Engineer: This site on the bacterial growth inhibitor PemK mixes charged side chains, exposed backbone and nonpolar patches. How does an antibody cover the greasy parts while giving the polar groups partners to replace water?

The target sequence is: MASFEQGDVVRVPFPYTNRPTRQARPALVVSKDNAEEGFGLLWVVMITSAENRGWPDDVLIADLAGTGLPVASVIRPAKIATLEVADVSRLGRVPENVRKAVIQAIEKRLS

The starting antibody Fv is: VH: EVTLKESGPALVKPTQTLTLTCTFSGFSLSTSGIGVGWIRQPPGKALEWLANIFFRDIKGYNPSLKNRLTISKDTSKNQVVLTMTNMDPVDTATYYCARVVKLGIDVWGQGTMVTVSS VL: DIQMTQSPSSLSASVGDRVTITCLASEDFDDPVAWYQQKPGKAPKLLIYATDKLQSGVPSRFSGSGSGTDYTLTISSLQPEDFATYYCQQNDVFQLTFGGGTKVEIK

Predicted complex (target, then binder):
Amino acid sequence: MASFEQGDVVRVPFPYTNRPTRQARPALVVSKDNAEEGFGLLWVVMITSAENRGWPDDVLIADLAGTGLPVASVIRPAKIATLEVADVSRLGRVPENVRKAVIQAIEKRLS
Amino acid sequence: EVTLKESGPALVKPTQTLTLTCTFSGFSLSTSGIGVGWIRQPPGKALEWLANIFFRDIKGYNPSLKNRLTISKDTSKNQVVLTMTNMDPVDTATYYCARVVKLGIDVWGQGTMVTVSS
Amino acid sequence: DIQMTQSPSSLSASVGDRVTITCLASEDFDDPVAWYQQKPGKAPKLLIYATDKLQSGVPSRFSGSGSGTDYTLTISSLQPEDFATYYCQQNDVFQLTFGGGTKVEIK
């Protein structure tokens, strides 16, 4: 069973459709620890190109080293989804300052 | 000046594997955010993306053709190679290599016509 | 998979006309769209990237707009050199999808 940590960059199936799709999208794991209660679920926020920025609370990924992303990107905290661990593969990780900024943006929306 | 040039056979028989080489200059694939892609166009028909390769071997493939395509690079030679297995007459097309930047294609090669026939 | 449906597939217009070409994405993938011009026998040329940004050297009569699933390319006043086939292309971080093309002809 693959394990994932908060801050992992992952490739996921497109989560906002009931249609079959083979297209994979980048996302950031925002749930803690996947040594969970056996549900096999992750919470992710979607990643898109930095050229598509402009939503409130988008977090820029300018330094691509270690991320597995080919182009400058933004993490979009407003686009959160639940996915099955089995459908997810790891690409890399974001820097700690980026991870913290994303978590802070999510917490602000929840409190 | 950025240039890309396709090379490979003009004629391929059905079932054979096509190998195309893109030789480029004026940029490097060790630069983040820059990639090389392959696009084809059958005569009189629409453009069809095939594959991309970026720095650190980050790759993308057209899902409908994924099991027939392999893309690789040789950074020391400024080359990208595409192989496509099990060629069929419907694969007859002009094949372009091109530079991918900012999630767009800003420089295209001249293209090479590949004909698949007996 | 993403499909980009481009309409119309062809059109005829006069010099000076305002021309609008539409591209519909099969899903809202939250990805930008690029637009290309291709003349017969030539490789395509980038016109618009990131949905609405004009590539360097492209005349200001070209503009792009859209969001969600609906995207448009507009030529505000058609010129004789604008005879071409136009393609939209949506892109995620890993892969590209082209529309079927729109051929623009003179009346």

Analyst: We can compare substitutions, numbering residues sequentially along each chain. All structures and outcomes here come from computation, and none from measurement.

Engineer: What does heavy-chain Arg56Asn do in CDR-H2?

Analyst: Predicted affinity is about the same, so the start remains the working design. Arginine only grazes target Leu64, Ala65 and Gly66, whereas asparagine hydrogen-bonds to the target's Leu69 backbone. Heavy-chain Gly33 loses its backbone bond to target Pro70, which may cancel the gain.

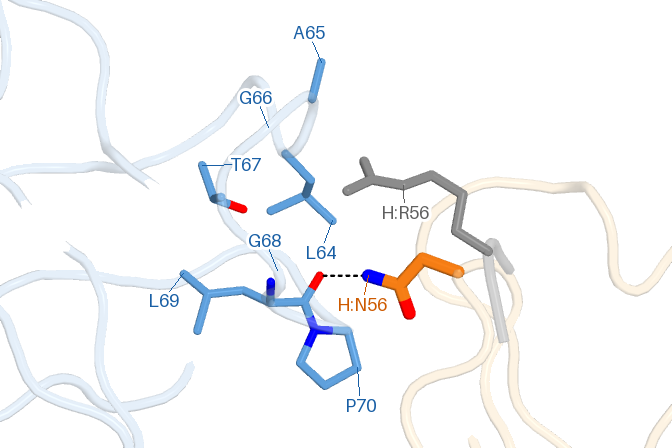
Heavy-chain Arg56Asn beside target residues Leu64 to Pro70, with the old side chain gray, the new one orange and the target blue. Throughout, dashed lines are the polar contacts of just the one model drawn; a bond that most other predictions lack is treated as absent in the text.

Engineer: And light-chain Asp92Asn, in CDR-L3?

Analyst: Predicted affinity increases, and this becomes the working design. A salt bridge with target Arg25 gives way to packing against that arginine and a hydrogen bond to the target's Ala24 backbone. Unlike aspartate, the amide can donate a hydrogen bond, which may suit this spot.

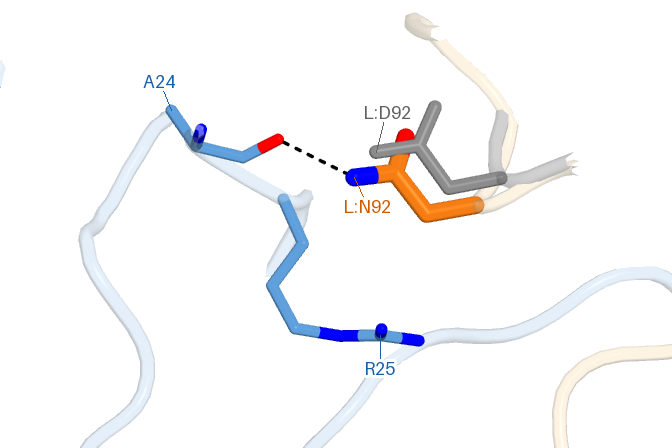
Light-chain Asp92Asn with target Ala24 and Arg25.

Engineer: What about heavy-chain Ser32Gly + light-chain Gln95Asp?

Analyst: The pair is predicted to stabilize the complex and is carried forward. In CDR-H1, serine and glycine both merely brush the target. In CDR-L3, glutamine's packing against target Gln23 is replaced by a hydrogen bond to the Ala24 backbone, a contact light-chain Asn92 gives up. This candidate alone cannot apportion credit.

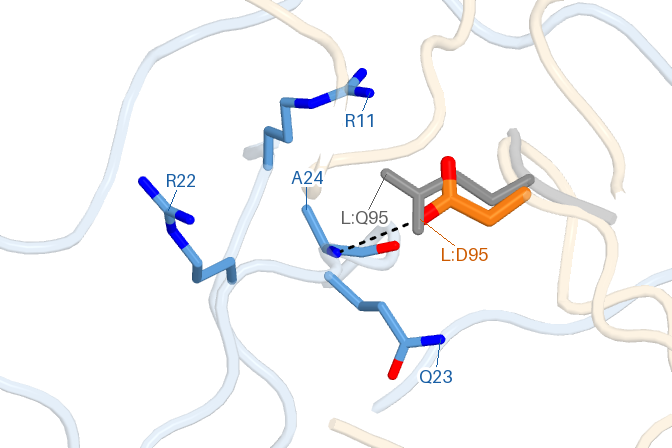
Light-chain Gln95Asp with target Arg11, Arg22, Gln23 and Ala24.

Engineer: How does heavy-chain Ile58Thr + light-chain Pro32Leu fare?

Analyst: Predicted affinity decreases sharply, so the working design stands. There, CDR-H2's Ile58 rests against target Gly68, Leu69 and Pro70, and CDR-L1's Pro32 against target Asn52. The candidate has no reliable modelled placement, so its contacts cannot explain the drop.

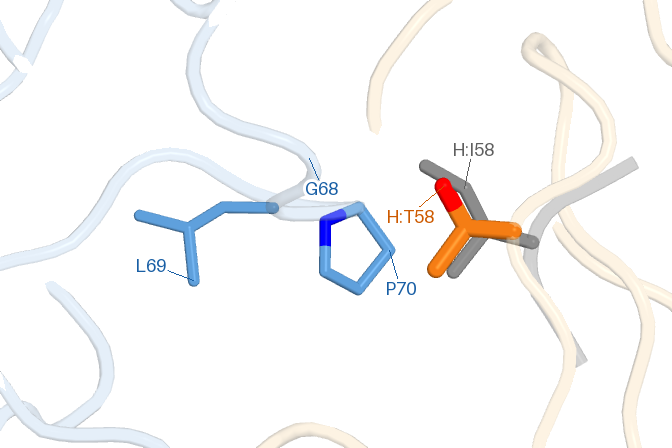
Heavy-chain Ile58Thr with target Gly68, Leu69 and Pro70.

Engineer: What if heavy-chain Gly32Ser restores the serine?

Analyst: Predicted affinity hardly moves, and glycine stays. Serine adds a glancing contact with target Leu64, while light-chain Asp30 loses a salt bridge to target Arg76. The tie suggests that light-chain Gln95Asp supplies the earlier pair's gain.

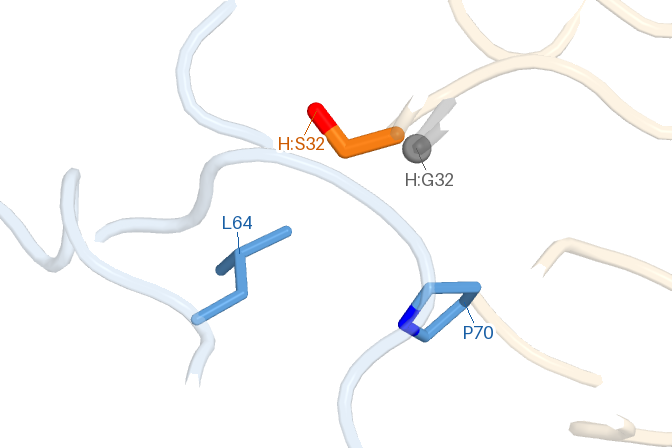
Heavy-chain Gly32Ser with target Leu64 and Pro70.

Engineer: And heavy-chain Gly32Tyr + Arg56Met + Leu103Asn + light-chain Asp95Trp?

Analyst: These are predicted to destabilize the complex greatly and are set aside. The three heavy-chain residues have little target contact beforehand, while light-chain Asp95 bonds to the target's Ala24 backbone. The large rings might crowd the interface, but no dependable structure emerges to show it.

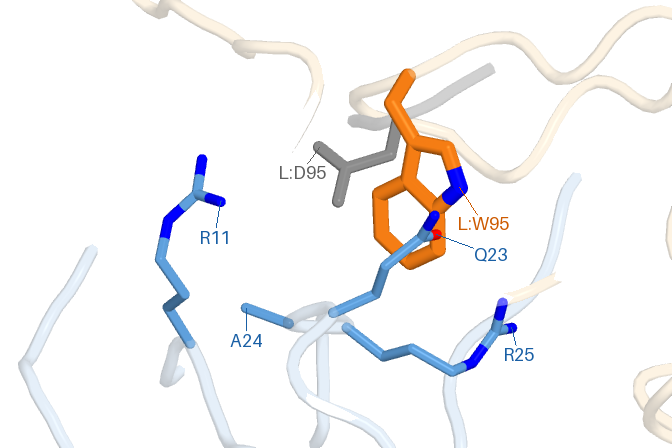
Light-chain Asp95Trp with target Arg11, Gln23, Ala24 and Arg25.

Engineer: What comes of light-chain Asn91Ser, in CDR-L3?

Analyst: Predicted affinity increases, and serine joins the working design. Neither residue holds a steady target contact, so the effect is probably indirect. Neighbouring Asn92 regains its packing with target Arg25 and its bond to the Ala24 backbone, which light-chain Asp95 loses. A smaller side chain may let the loop settle differently.

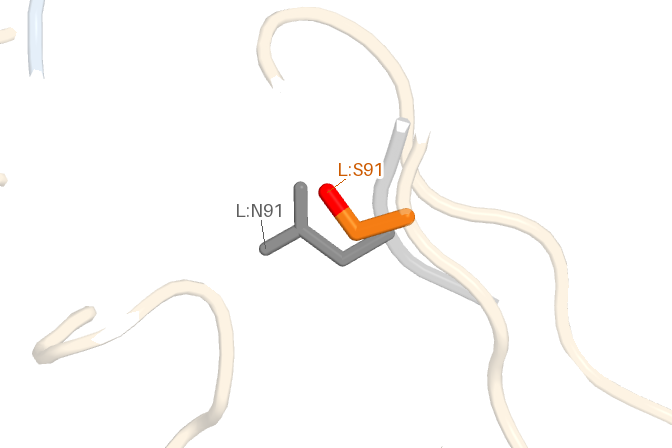
Light-chain Asn91Ser, with no target residue near enough to draw.

Engineer: What about heavy-chain Gly32Ser + Arg56Asn + Ile58Thr + light-chain Pro32Leu?

Analyst: Together they are predicted to stabilize the complex, and all four are kept. Heavy-chain Asn56 and Thr58 hydrogen-bond to the target backbone at Leu69 and Gly68, replacing arginine's faint contacts and isoleucine's packing, while Ser32 stays peripheral. Light-chain Leu32 lies against target Glu51 and Asn52, where proline meets Ser49 and Asn52.

Earlier, the first two substitutions are each neutral and the other two are strongly unfavorable as a pair. Context evidently matters, perhaps through the adjacent backbone bonds or the presence of light-chain Ser91.

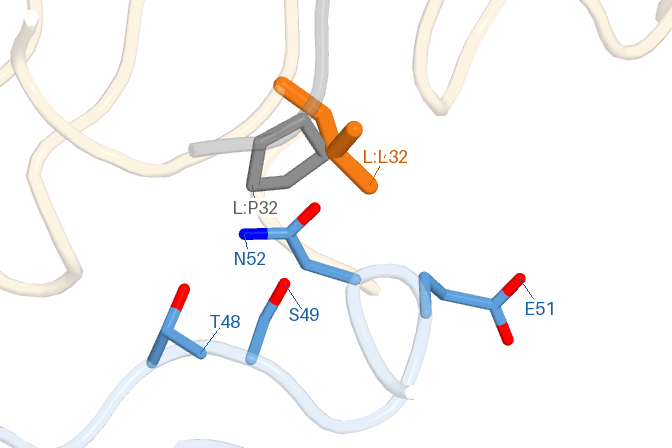
Light-chain Pro32Leu with target Thr48, Ser49, Glu51 and Asn52.

Engineer: How about heavy-chain Phe54Leu + Asn56Leu + light-chain Asp31Gly + Phe94Ala?

Analyst: A large decrease in predicted affinity rules this candidate out. It removes the heavy-chain ring on target Pro70 and the light-chain ring that spans target Arg11, Ala24 to Pro26, Pro70 and Leu91. Side chains bonding to target Leu69, Thr48 and Ser49 also go. Any of these could matter, and the new arrangement is uncertain.

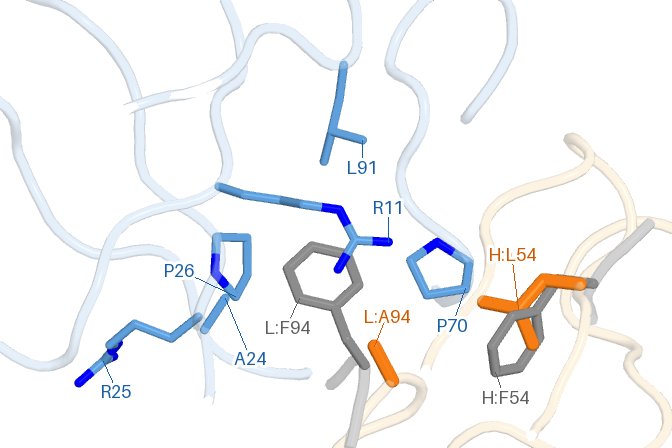
Light-chain Phe94Ala and heavy-chain Phe54Leu, overlaid on the earlier design's pose, with target residues including Arg11, Pro26, Pro70 and Leu91.

Engineer: And heavy-chain Leu103Ser, in CDR-H3?

Analyst: Predicted affinity decreases, so leucine stays. It packs against target Val71, whereas serine only skims target Ser49. Losing that nonpolar contact is a plausible cause, though light-chain Asp31 also loses its bond to target Thr48.

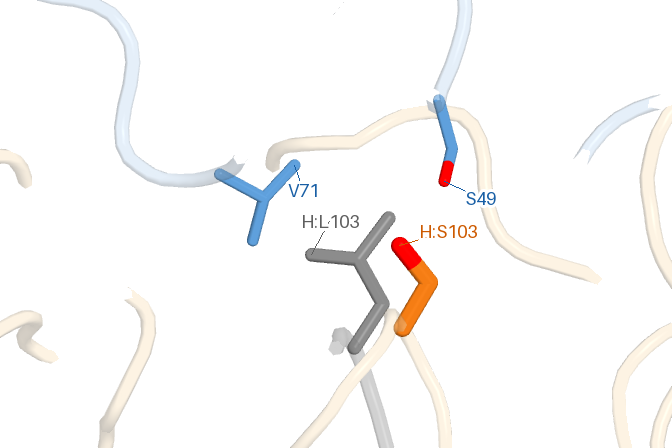
Heavy-chain Leu103Ser with target Ser49 and Val71.

Engineer: What does heavy-chain Phe54Asn + light-chain Asp95Tyr do?

Analyst: It is predicted to destabilize the complex markedly and is dropped. Asparagine still meets target Pro70, but offers less nonpolar surface than phenylalanine. Tyrosine exchanges aspartate's bond to the target's Ala24 backbone for one to Arg11, while heavy-chain Lys59 and Pro63 lose backbone bonds to target Arg11 and Arg22. Either substitution could be responsible.

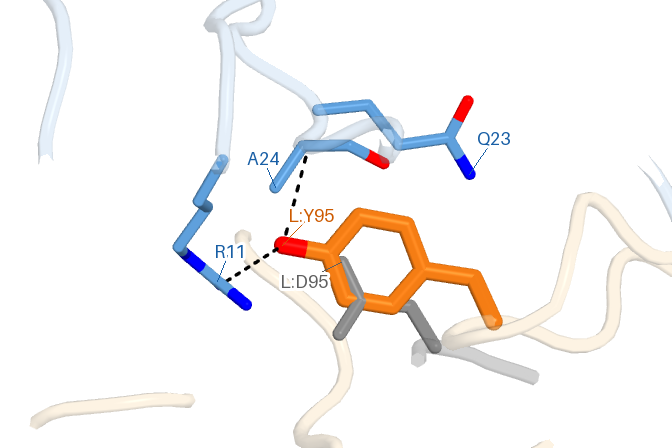
Light-chain Asp95Tyr with target Arg11, Gln23 and Ala24.

Engineer: What about heavy-chain Thr58Tyr + light-chain Asp30Tyr + Asp31Tyr + Gln90His?

Analyst: Predicted affinity decreases steeply, and none is kept. In the working design, light-chain Asp30 forms salt bridges with target Arg25, Arg76 and Lys79, and its neighbour Asp31 bonds to target Thr48 and Ser49. Tyrosines remove that negative charge, a likely cost. However, the threonine bonding to target Gly68 and the glutamine grazing target Gln23 change too, and the candidate cannot be placed with confidence.

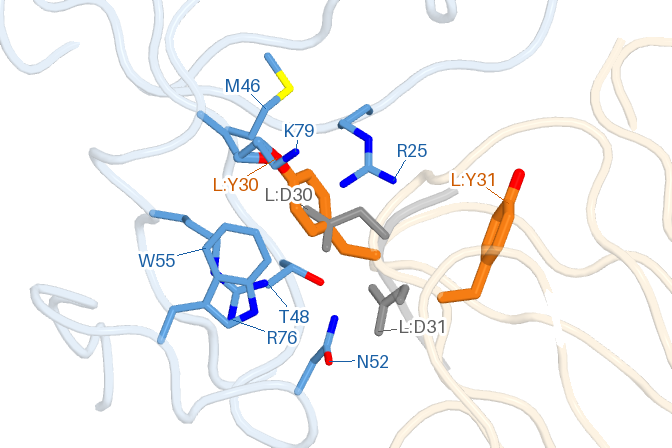
Light-chain Asp30Tyr + Asp31Tyr with target residues including Arg25, Thr48, Asn52, Arg76 and Lys79.

Engineer: And heavy-chain Ser32Asp + light-chain Tyr49Asp, the latter in the framework?

Analyst: The pair is predicted to destabilize the complex strongly, leaving the working design unchanged. Serine lightly touches target Leu64, and tyrosine target Glu51, while neither aspartate keeps a steady contact. Light-chain Asp1 and Ile2 lose bonds to target Gln23. Repulsion from Glu51 is conceivable, but the local contacts do not explain so large a loss.

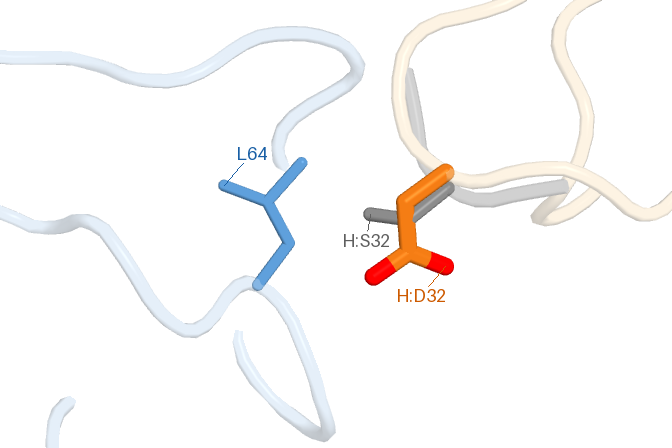
Heavy-chain Ser32Asp with target Leu64.

Engineer: How does heavy-chain Phe55Trp + Lys102Glu + light-chain Asp30Glu + Phe94Lys fare?

Analyst: Predicted affinity decreases greatly, and it is not adopted. With no trustworthy pose, only the old contacts offer clues. Heavy-chain Lys102 pairs with target Glu51, which glutamate could repel, and lysine replacing light-chain Phe94 would bring positive charge near target Arg11 and Arg25. The other substitutions enlarge the ring against target Leu64 and Pro70 and lengthen the acid at the target's basic cluster.

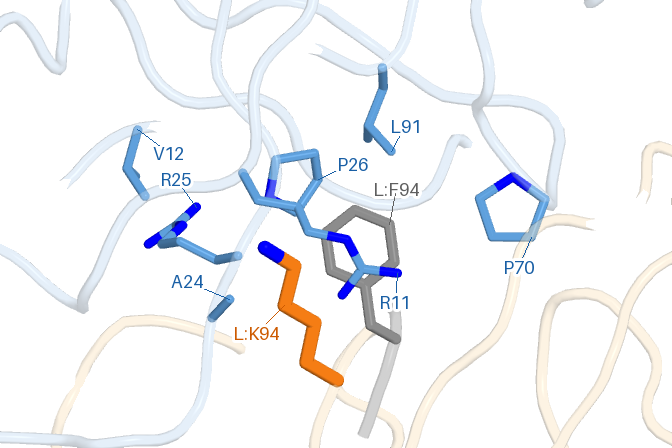
Light-chain Phe94Lys, overlaid on the earlier design's pose, with target residues including Arg11, Arg25, Pro26 and Pro70.

Engineer: And heavy-chain Phe54Leu + light-chain Tyr49Phe?

Analyst: This is predicted to destabilize the complex severely and is not retained. Leucine removes the aromatic face against target Pro70, and phenylalanine removes the hydroxyl from a residue that scarcely reaches target Glu51. Aromatic rings often stack well on proline, but neither substitution is isolated and the bound geometry is unresolved.

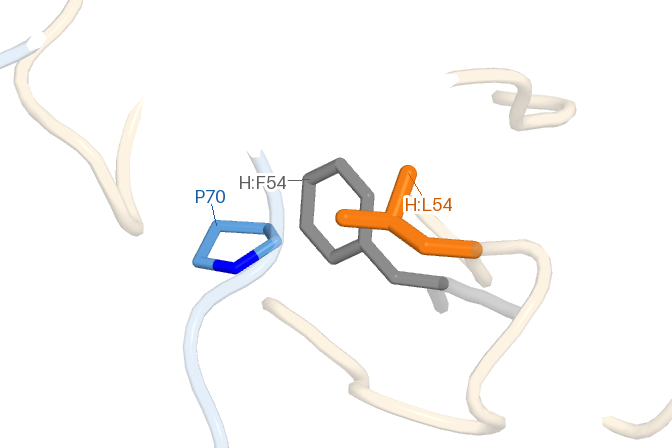
Heavy-chain Phe54Leu with target Pro70.

Engineer: Which design ranks highest overall?

Analyst: The one carrying heavy-chain Arg56Asn + Ile58Thr and light-chain Pro32Leu + Asn91Ser + Asp92Asn + Gln95Asp, with heavy-chain position 32 back at serine. Its predicted affinity is far above the start's, and its interface is modelled with confidence.

Its sequence is: VH: EVTLKESGPALVKPTQTLTLTCTFSGFSLSTSGIGVGWIRQPPGKALEWLANIFFNDTKGYNPSLKNRLTISKDTSKNQVVLTMTNMDPVDTATYYCARVVKLGIDVWGQGTMVTVSS VL: DIQMTQSPSSLSASVGDRVTITCLASEDFDDLVAWYQQKPGKAPKLLIYATDKLQSGVPSRFSGSGSGTDYTLTISSLQPEDFATYYCQQSNVFDLTFGGGTKVEIK

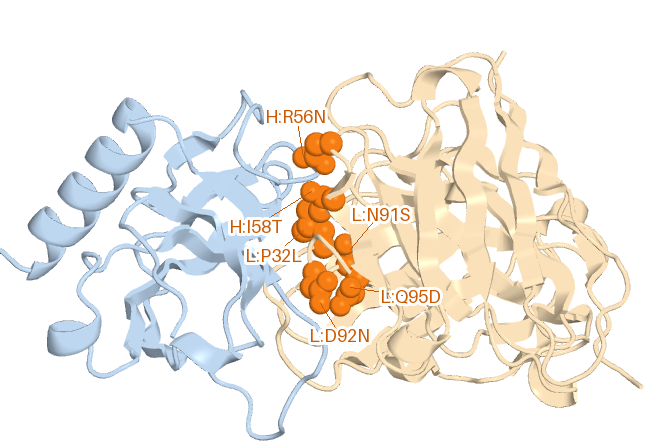
The whole final complex, with the target pale blue, the binder pale orange and side chains that differ from the start as orange spheres.

Engineer: So what does this target want from a binder?

Analyst: The predictions favor aromatic rings around target Pro70, at heavy-chain 54 and 55 and light-chain 94, and heavy-chain Leu103 against target Val71. They favor matched charges, with light-chain Asp30 facing target Arg25, Arg76 and Lys79, and heavy-chain Lys102 facing target Glu51. Apart from Leu103, that rests on modelled contacts and combined substitutions.

They also favor short polar side chains that reach target backbone: heavy-chain Asn56 and Thr58, in combination with light-chain Leu32, and light-chain Asp31, Asn92 and Asp95, with a small Ser91 alongside. They disfavor combinations that strip those rings, put bulky aromatics in place of the light-chain aspartates, or add acids near target Glu51.